# A nanobody against a Flavobacteriaceae putative inner membrane protein

The starting design is a nanobody that rests mainly its CDR2 and CDR3 loops against the target, a putative inner membrane protein from Flavobacteriaceae.

Starting design: EVQLVESGGGLVQPGGSLRLSCAASGYNFDSYPTGWYRQAPGKGREFVAAIYLDILTFYADSVKGRFTISRDNSKNTVYLQMNSLRAEDTAVYYCAALRGLRRVPLYWGQGTQVTVSS

Target: MVAEKKYSFSFTAASLRTRELTLVANHVLVEPIDDIEGVLGHGKRTTGKRYLVEMVKWLNVLTEEQKELLLEGNFNVQKEITFIAVCKNFAFIRDFIIEVVREKYIVFDYEITNGDYLSFFRRKAESHPEIDKLTEVTQNKVRQVTFKILEQAGLINNIKSKMIQPQIIEPQTKKVILKDSSELFKIFLYSDFDIQTLTV

A model of the two together, with the target as the first chain:
Amino acid sequence: MVAEKKYSFSFTAASLRTRELTLVANHVLVEPIDDIEGVLGHGKRTTGKRYLVEMVKWLNVLTEEQKELLLEGNFNVQKEITFIAVCKNFAFIRDFIIEVVREKYIVFDYEITNGDYLSFFRRKAESHPEIDKLTEVTQNKVRQVTFKILEQAGLINNIKSKMIQPQIIEPQTKKVILKDSSELFKIFLYSDFDIQTLTV
Amino acid sequence: EVQLVESGGGLVQPGGSLRLSCAASGYNFDSYPTGWYRQAPGKGREFVAAIYLDILTFYADSVKGRFTISRDNSKNTVYLQMNSLRAEDTAVYYCAALRGLRRVPLYWGQGTQVTVSS
Repeated sequence: MVAEKKYSFSFTAASLRTRELTLVANHVLVEPIDDIEGVLGHGKRTTGKRYLVEMVKWLNVLTEEQKELLLEGNFNVQKEITFIAVCKNFAFIRDFIIEVVREKYIVFDYEITNGDYLSFFRRKAESHPEIDKLTEVTQNKVRQVTFKILEQAGLINNIKSKMIQPQIIEPQTKKVILKDSSELFKIFLYSDFDIQTLTV
Repeated sequence: EVQLVESGGGLVQPGGSLRLSCAASGYNFDSYPTGWYRQAPGKGREFVAAIYLDILTFYADSVKGRFTISRDNSKNTVYLQMNSLRAEDTAVYYCAALRGLRRVPLYWGQGTQVTVSS
């Protein structure tokens, strides 16, 4: 078994930043935005620089076709692409979705409980020593932002009831996933069977 | 005054390697992508590769997997490592400061010749 990728938790400083990612894509590809750091940081340039670097990392994991949809797609398409970028960058988020949310969805178990999250978190701590370095405050923040990202992406109805939602992906987004890797459909809760029918 | 100065061109056999350098001055490297274009005899300039913030890279399909762009912030220098060179890579290579990858570059270097021949 290949060793699991080291977890980064920098997503706790951000959520699903669809508008910011789209803005930075335009800045790099189409037309530079004057004082992009000031814009991203709402006047706080040091903060804005950190956001710029993070958004550039998110762009770097997208295919050219996926970046194109950030420029030309509607907001829902842009949100789906941003969610792909988050899952490509943050293995903790991707693993929770694939190993917990998707597995429950496939067997028609639509409620994500605190126990589901805690069981996942404890299991991952066994192979991810970076988890042991987190304070209790940071661990709570990781949980909160994880569910916020799921809510923003539309995988759950809200952070309170945490009911898993059916996933209806825009046709443009399906197309660019198929050109990249059909395994990416798992973050949209597709079963192995569903994926096989798309790739036949 | 913005200056982009290329070096590292030369004659190389097919399958060989070259490393181009672009030294930049008078220019905030973090403000714009920096990259490489090339112009073969009788053709227009075409995009080769670009880099932004030493993180985000772009490559033309014709060079992907063979060329690598990188940046050394301590030297204000962008590099193009060209491997597995082919005759069709023969061109004058220009360093460029990019307003946006879809737009005509703001500034150009003078170019460096790369010739791939037996």

CDR2 lies on a helical surface around target Val28, Val56 and Asn60, while CDR3 follows target Val28 to Pro32, where a helix becomes a loop. Numbering is sequential along each chain, not an antibody scheme.

All structures and binding effects here come from computation, not experiment. Each step makes substitutions in the baseline, the best binder so far.

## The CDR2 and CDR3 contacts

Step 1. What do I55F, L101G and R102N do?

Prediction: They are severely damaging, leaving no reliable pose. Binder Leu101 and Arg102 originally pack against target Leu29, and Arg102 pairs with target Glu68. Losing those side chains may be responsible, as may crowding by Phe55.

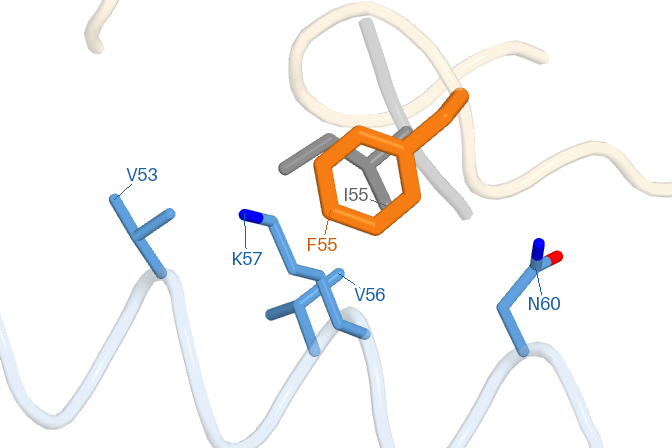
I55F beside target Val56, Lys57 and Asn60, with the old side chain gray, the new one orange and target residues blue. In every panel, a dashed line is a polar contact in that particular model; the discussion ignores those that don't recur across predictions.

Step 2. How do I55T, G100T and R103Q fare?

Prediction: They score above the baseline and are kept. Binder Thr100 packs along target Val28 to Pro32, which glycine only grazes, and hydrogen-bonds to the Leu29 backbone. Gln103 replaces a salt bridge to target Glu31 with a hydrogen bond, and Thr55 loses target Val56. The added packing plausibly outweighs the losses.

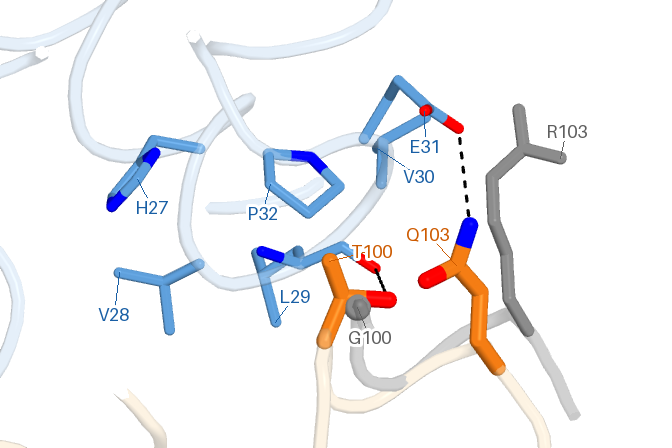
G100T and R103Q along target His27 to Pro32.

Step 3. What follows from T55I, T57P and T100A?

Prediction: The set is advantageous and becomes the baseline. Binder Ile55 regains target Val56, although Pro57 gives up hydrogen bonding to target Asn60 and Ala100 keeps only part of threonine's contacts. Restored hydrophobic packing or a stiffer CDR2 could explain the gain.

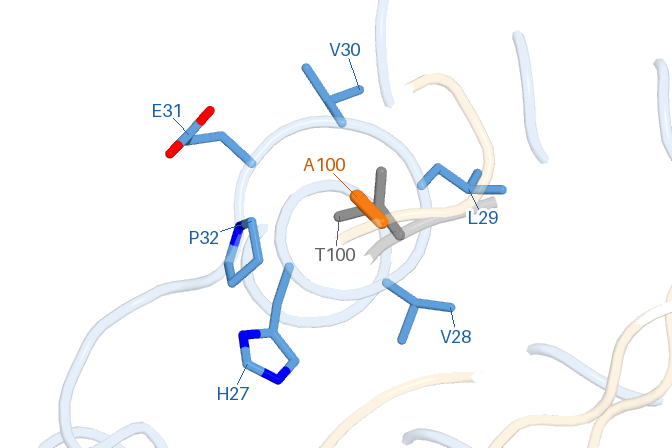
T100A near target Leu29, Val30 and Pro32.

## The periphery

Step 4. Do N28D, L98M and L106A change anything?

Prediction: They are tolerated, scoring about level with the baseline, which stays. None of these binder positions touches the target consistently, before or after.

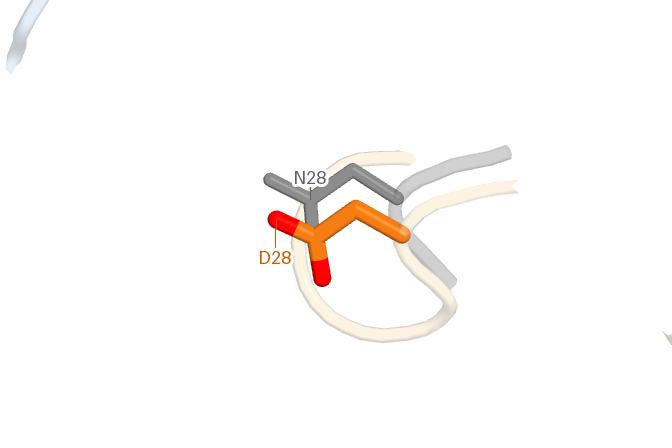
N28D, with no target residue near enough to draw.

## The helical face and adjoining loop

Step 5. What happens with Y52F, L56D and R99H?

Prediction: The variant scores far below the baseline, and its placement is uncertain. Phe52 lacks the hydroxyl that probably bonds to target His27, and His99 is unlikely to keep arginine's salt bridge to target Glu31. Asp56 puts a charge where leucine meets target Val56 and Leu59, a likely penalty.

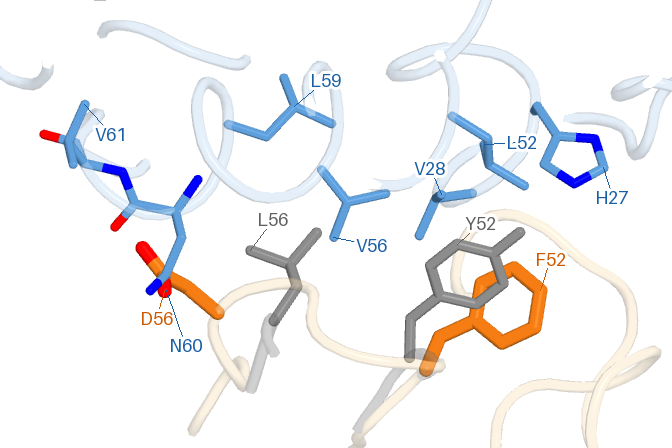
Y52F and L56D, overlaid on the earlier pose, near target His27, Val56 and Leu59.

Step 6. How do Y32D, L53W and R102W compare?

Prediction: They are highly damaging, and no dependable pose emerges. In the baseline, binder Tyr32 touches target Pro32, Leu53 touches target Val56, and Arg102 pairs with target Glu68. Tryptophan cannot supply that charge and may be too bulky at either site.

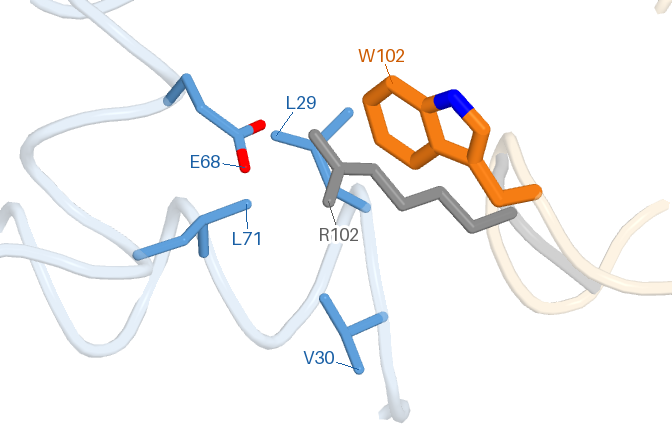
R102W, overlaid on the earlier pose, near target Leu29, Glu68 and Leu71.

Step 7. What is the effect of Y32V, I55L and A100G?

Prediction: The design falls far below the baseline. Binder Val32 and Leu55 keep their predecessors' contacts, while Gly100 loses alanine's packing against target Leu29, Val30 and Pro32. That loss may contribute, but the contacts hardly explain so large a drop.

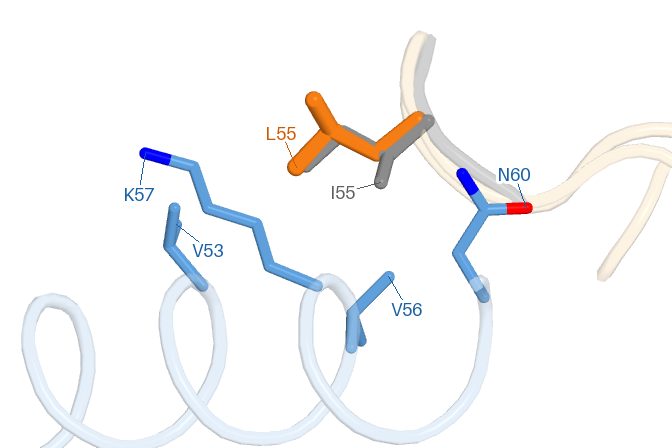
I55L beside target Val56, Lys57 and Asn60.

Step 8. Where do I55F, F58W and R99N lead?

Prediction: They are strongly damaging, with no settled pose. Larger rings may not fit where binder Ile55 meets target Val56 and Lys57, or where Phe58 meets target Val28 and Leu29. Asn99 also removes the charge that pairs with target Glu31.

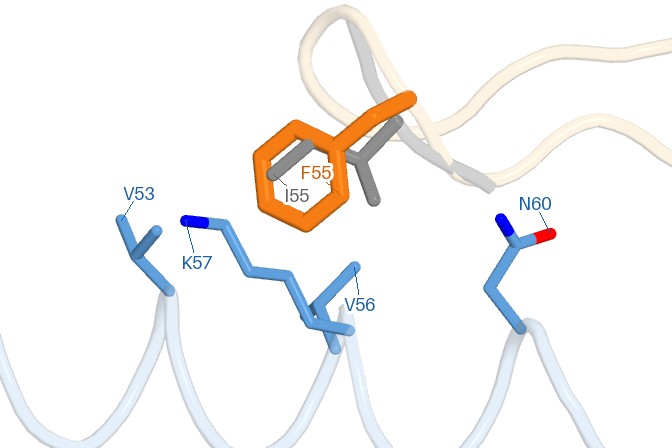
I55F, overlaid on the earlier pose, near target Val53, Val56 and Lys57.

Step 9. What about P57I, A100R and Q103R?

Prediction: This combination scores far below the baseline and cannot be placed reliably. The starting design accommodates Arg103, so suspicion falls on the others. Arg100 may overfill alanine's spot against target Leu29, Val30 and Pro32, and Ile57 may loosen CDR2.

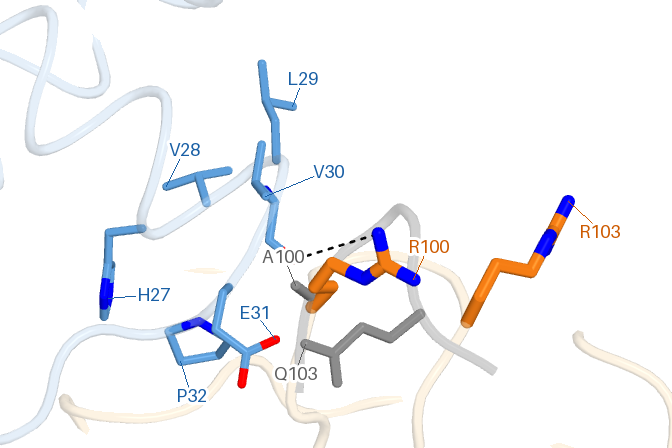
A100R and Q103R along target His27 to Pro32.

Step 10. How does the design respond to L53V, F58D and L101Q?

Prediction: The damage is large, and the pose is unresolved. In the baseline, binder Phe58 and Leu101 both cover target Leu29, a nonpolar surface that aspartate and glutamine probably suit poorly. Val53 may also fall short of target Val56.

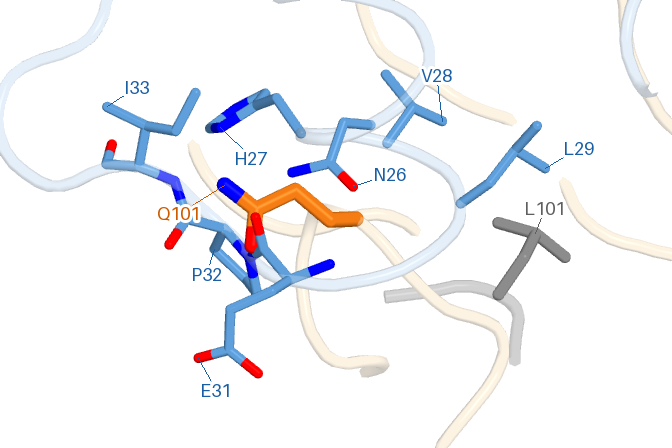
L101Q, overlaid on the earlier pose, near target Val28 and Leu29.

## CDR1 and its neighbors

Step 11. What comes of P33Y, L53Y and L56R?

Prediction: They score far below the baseline, without a credible pose. Binder Arg56 brings charge to leucine's site on target Val56 and Leu59. The tyrosines may add too much bulk near target Val28 and Val56.

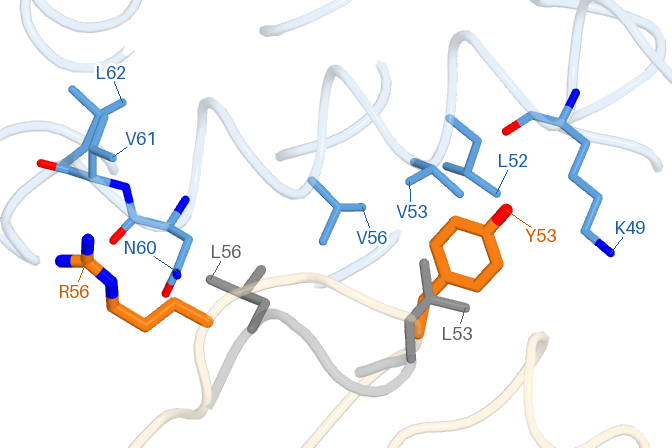
L56R and L53Y, overlaid on the earlier pose, near target Leu52, Val56 and Asn60.

Step 12. What do D30S, P33L and V104P do?

Prediction: They are advantageous and carry forward. Unlike aspartate, binder Ser30 hydrogen-bonds to target Glu37 and, through its backbone, to target His27. Leu33 packs against target Val28, which proline only brushes, while Pro104 makes no lasting contact. Elsewhere, binder Arg99 gains a salt bridge to target Asp34. Removing a negative charge near Glu37 and covering Val28 may both help, though neither is tested alone.

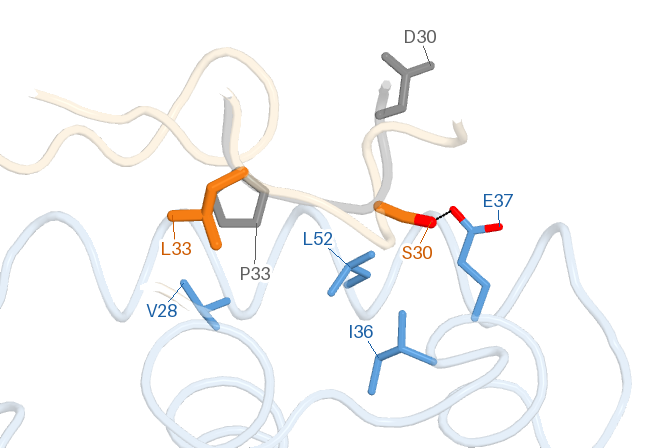
D30S and P33L near target Val28 and Glu37, with the old binder overlaid on the new pose.

Step 13. How do S30R, F58K and Q103G fare?

Prediction: They score below the baseline. Binder Arg30 and Lys58 form salt bridges to target Glu37 and Glu64, respectively, but Arg30 also approaches the positive target Lys49. Phe58's packing on target Val28 and Leu29 disappears, as does Gln103's hydrogen bond to target Val30. The new charge pairs apparently do not repay these costs.

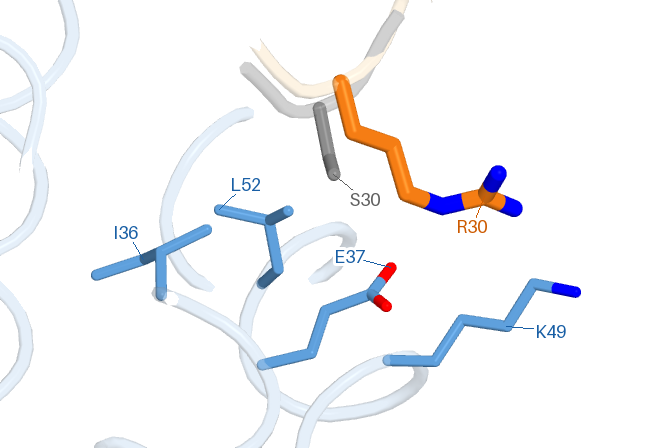
S30R among target Glu37, Lys49 and Leu52.

## Around target His27 and Val28

Step 14. What results from Y52K, L101F and R102G?

Prediction: The set is very damaging and yields no trustworthy pose. Binder Tyr52 hydrogen-bonds to target His27 and packs against target Val28 and Val56, a role lysine probably cannot fill. Gly102 forfeits the salt bridge to target Glu68, and Phe101 may crowd target Leu29.

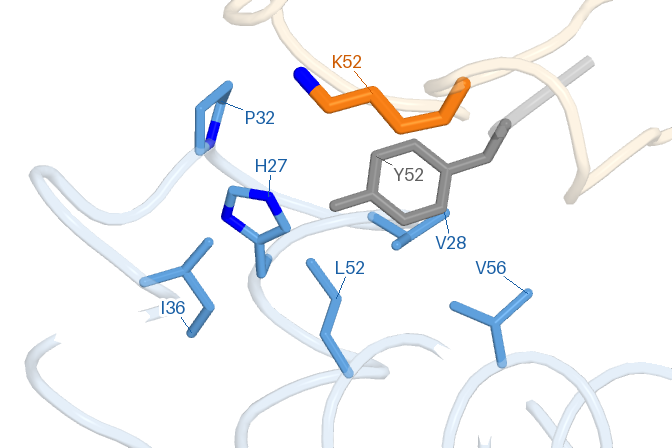
Y52K near target His27, Val28 and Val56.

Step 15. How do L33Q, Y52A and R99H compare?

Prediction: They land far below the baseline, with the pose in doubt. Replacing binder Leu33 and Tyr52 likely strips hydrophobic cover from target Val28, while the mostly neutral His99 is a poor partner for target Asp34.

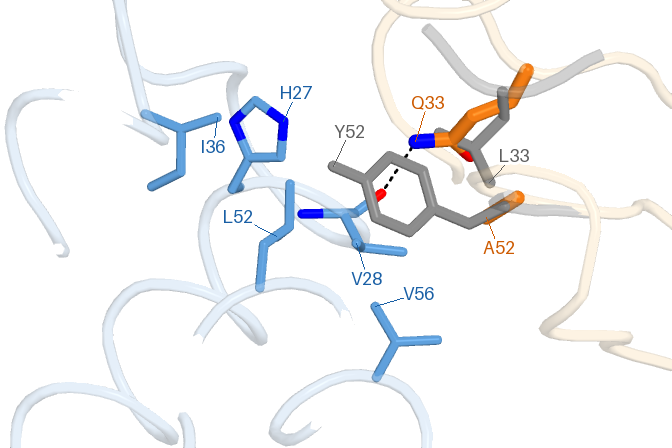
Y52A and L33Q near target His27, Val28 and Val56.

## The whole interface

The best design comes from step 12 and scores far above the start, with a confidently predicted interface. It carries D30S, P33L, T57P, G100A, R103Q and V104P.

Final design: EVQLVESGGGLVQPGGSLRLSCAASGYNFSSYLTGWYRQAPGKGREFVAAIYLDILPFYADSVKGRFTISRDNSKNTVYLQMNSLRAEDTAVYYCAALRALRQPPLYWGQGTQVTVSS

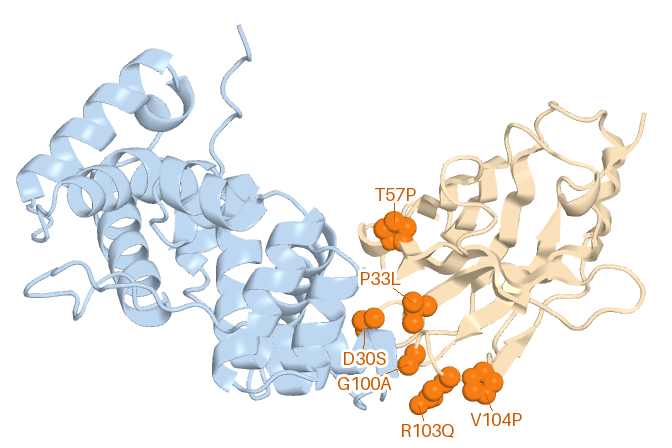
The final complex, with the target pale blue, the binder pale orange and side chains that differ from the start as orange spheres.

The predictions favor hydrophobic cover on two patches. Binder Leu33, Phe58 and Leu101 cover the target's Val28 and Leu29 patch, while Leu53, Ile55 and Leu56 surround target Val56. Binder Tyr52 spans both and hydrogen-bonds to target His27. Backbone hydrogen bonds tie binder Leu101 and Arg102 to target Val28 and Leu29, and Ile55 to target Asn60.

At the rim, they favor a small polar Ser30 by target Glu37, a compact Ala100 and a hydrogen-bonding Gln103 by target Val30, and positive Arg99 and Arg102 opposite target Asp34 and Glu68.

They disfavor charge on the hydrophobic patches, bulky rings at binder positions 53 and 55, and replacing Tyr52, Arg99 or Arg102. Because the substitutions come in groups, each single-position preference remains an inference.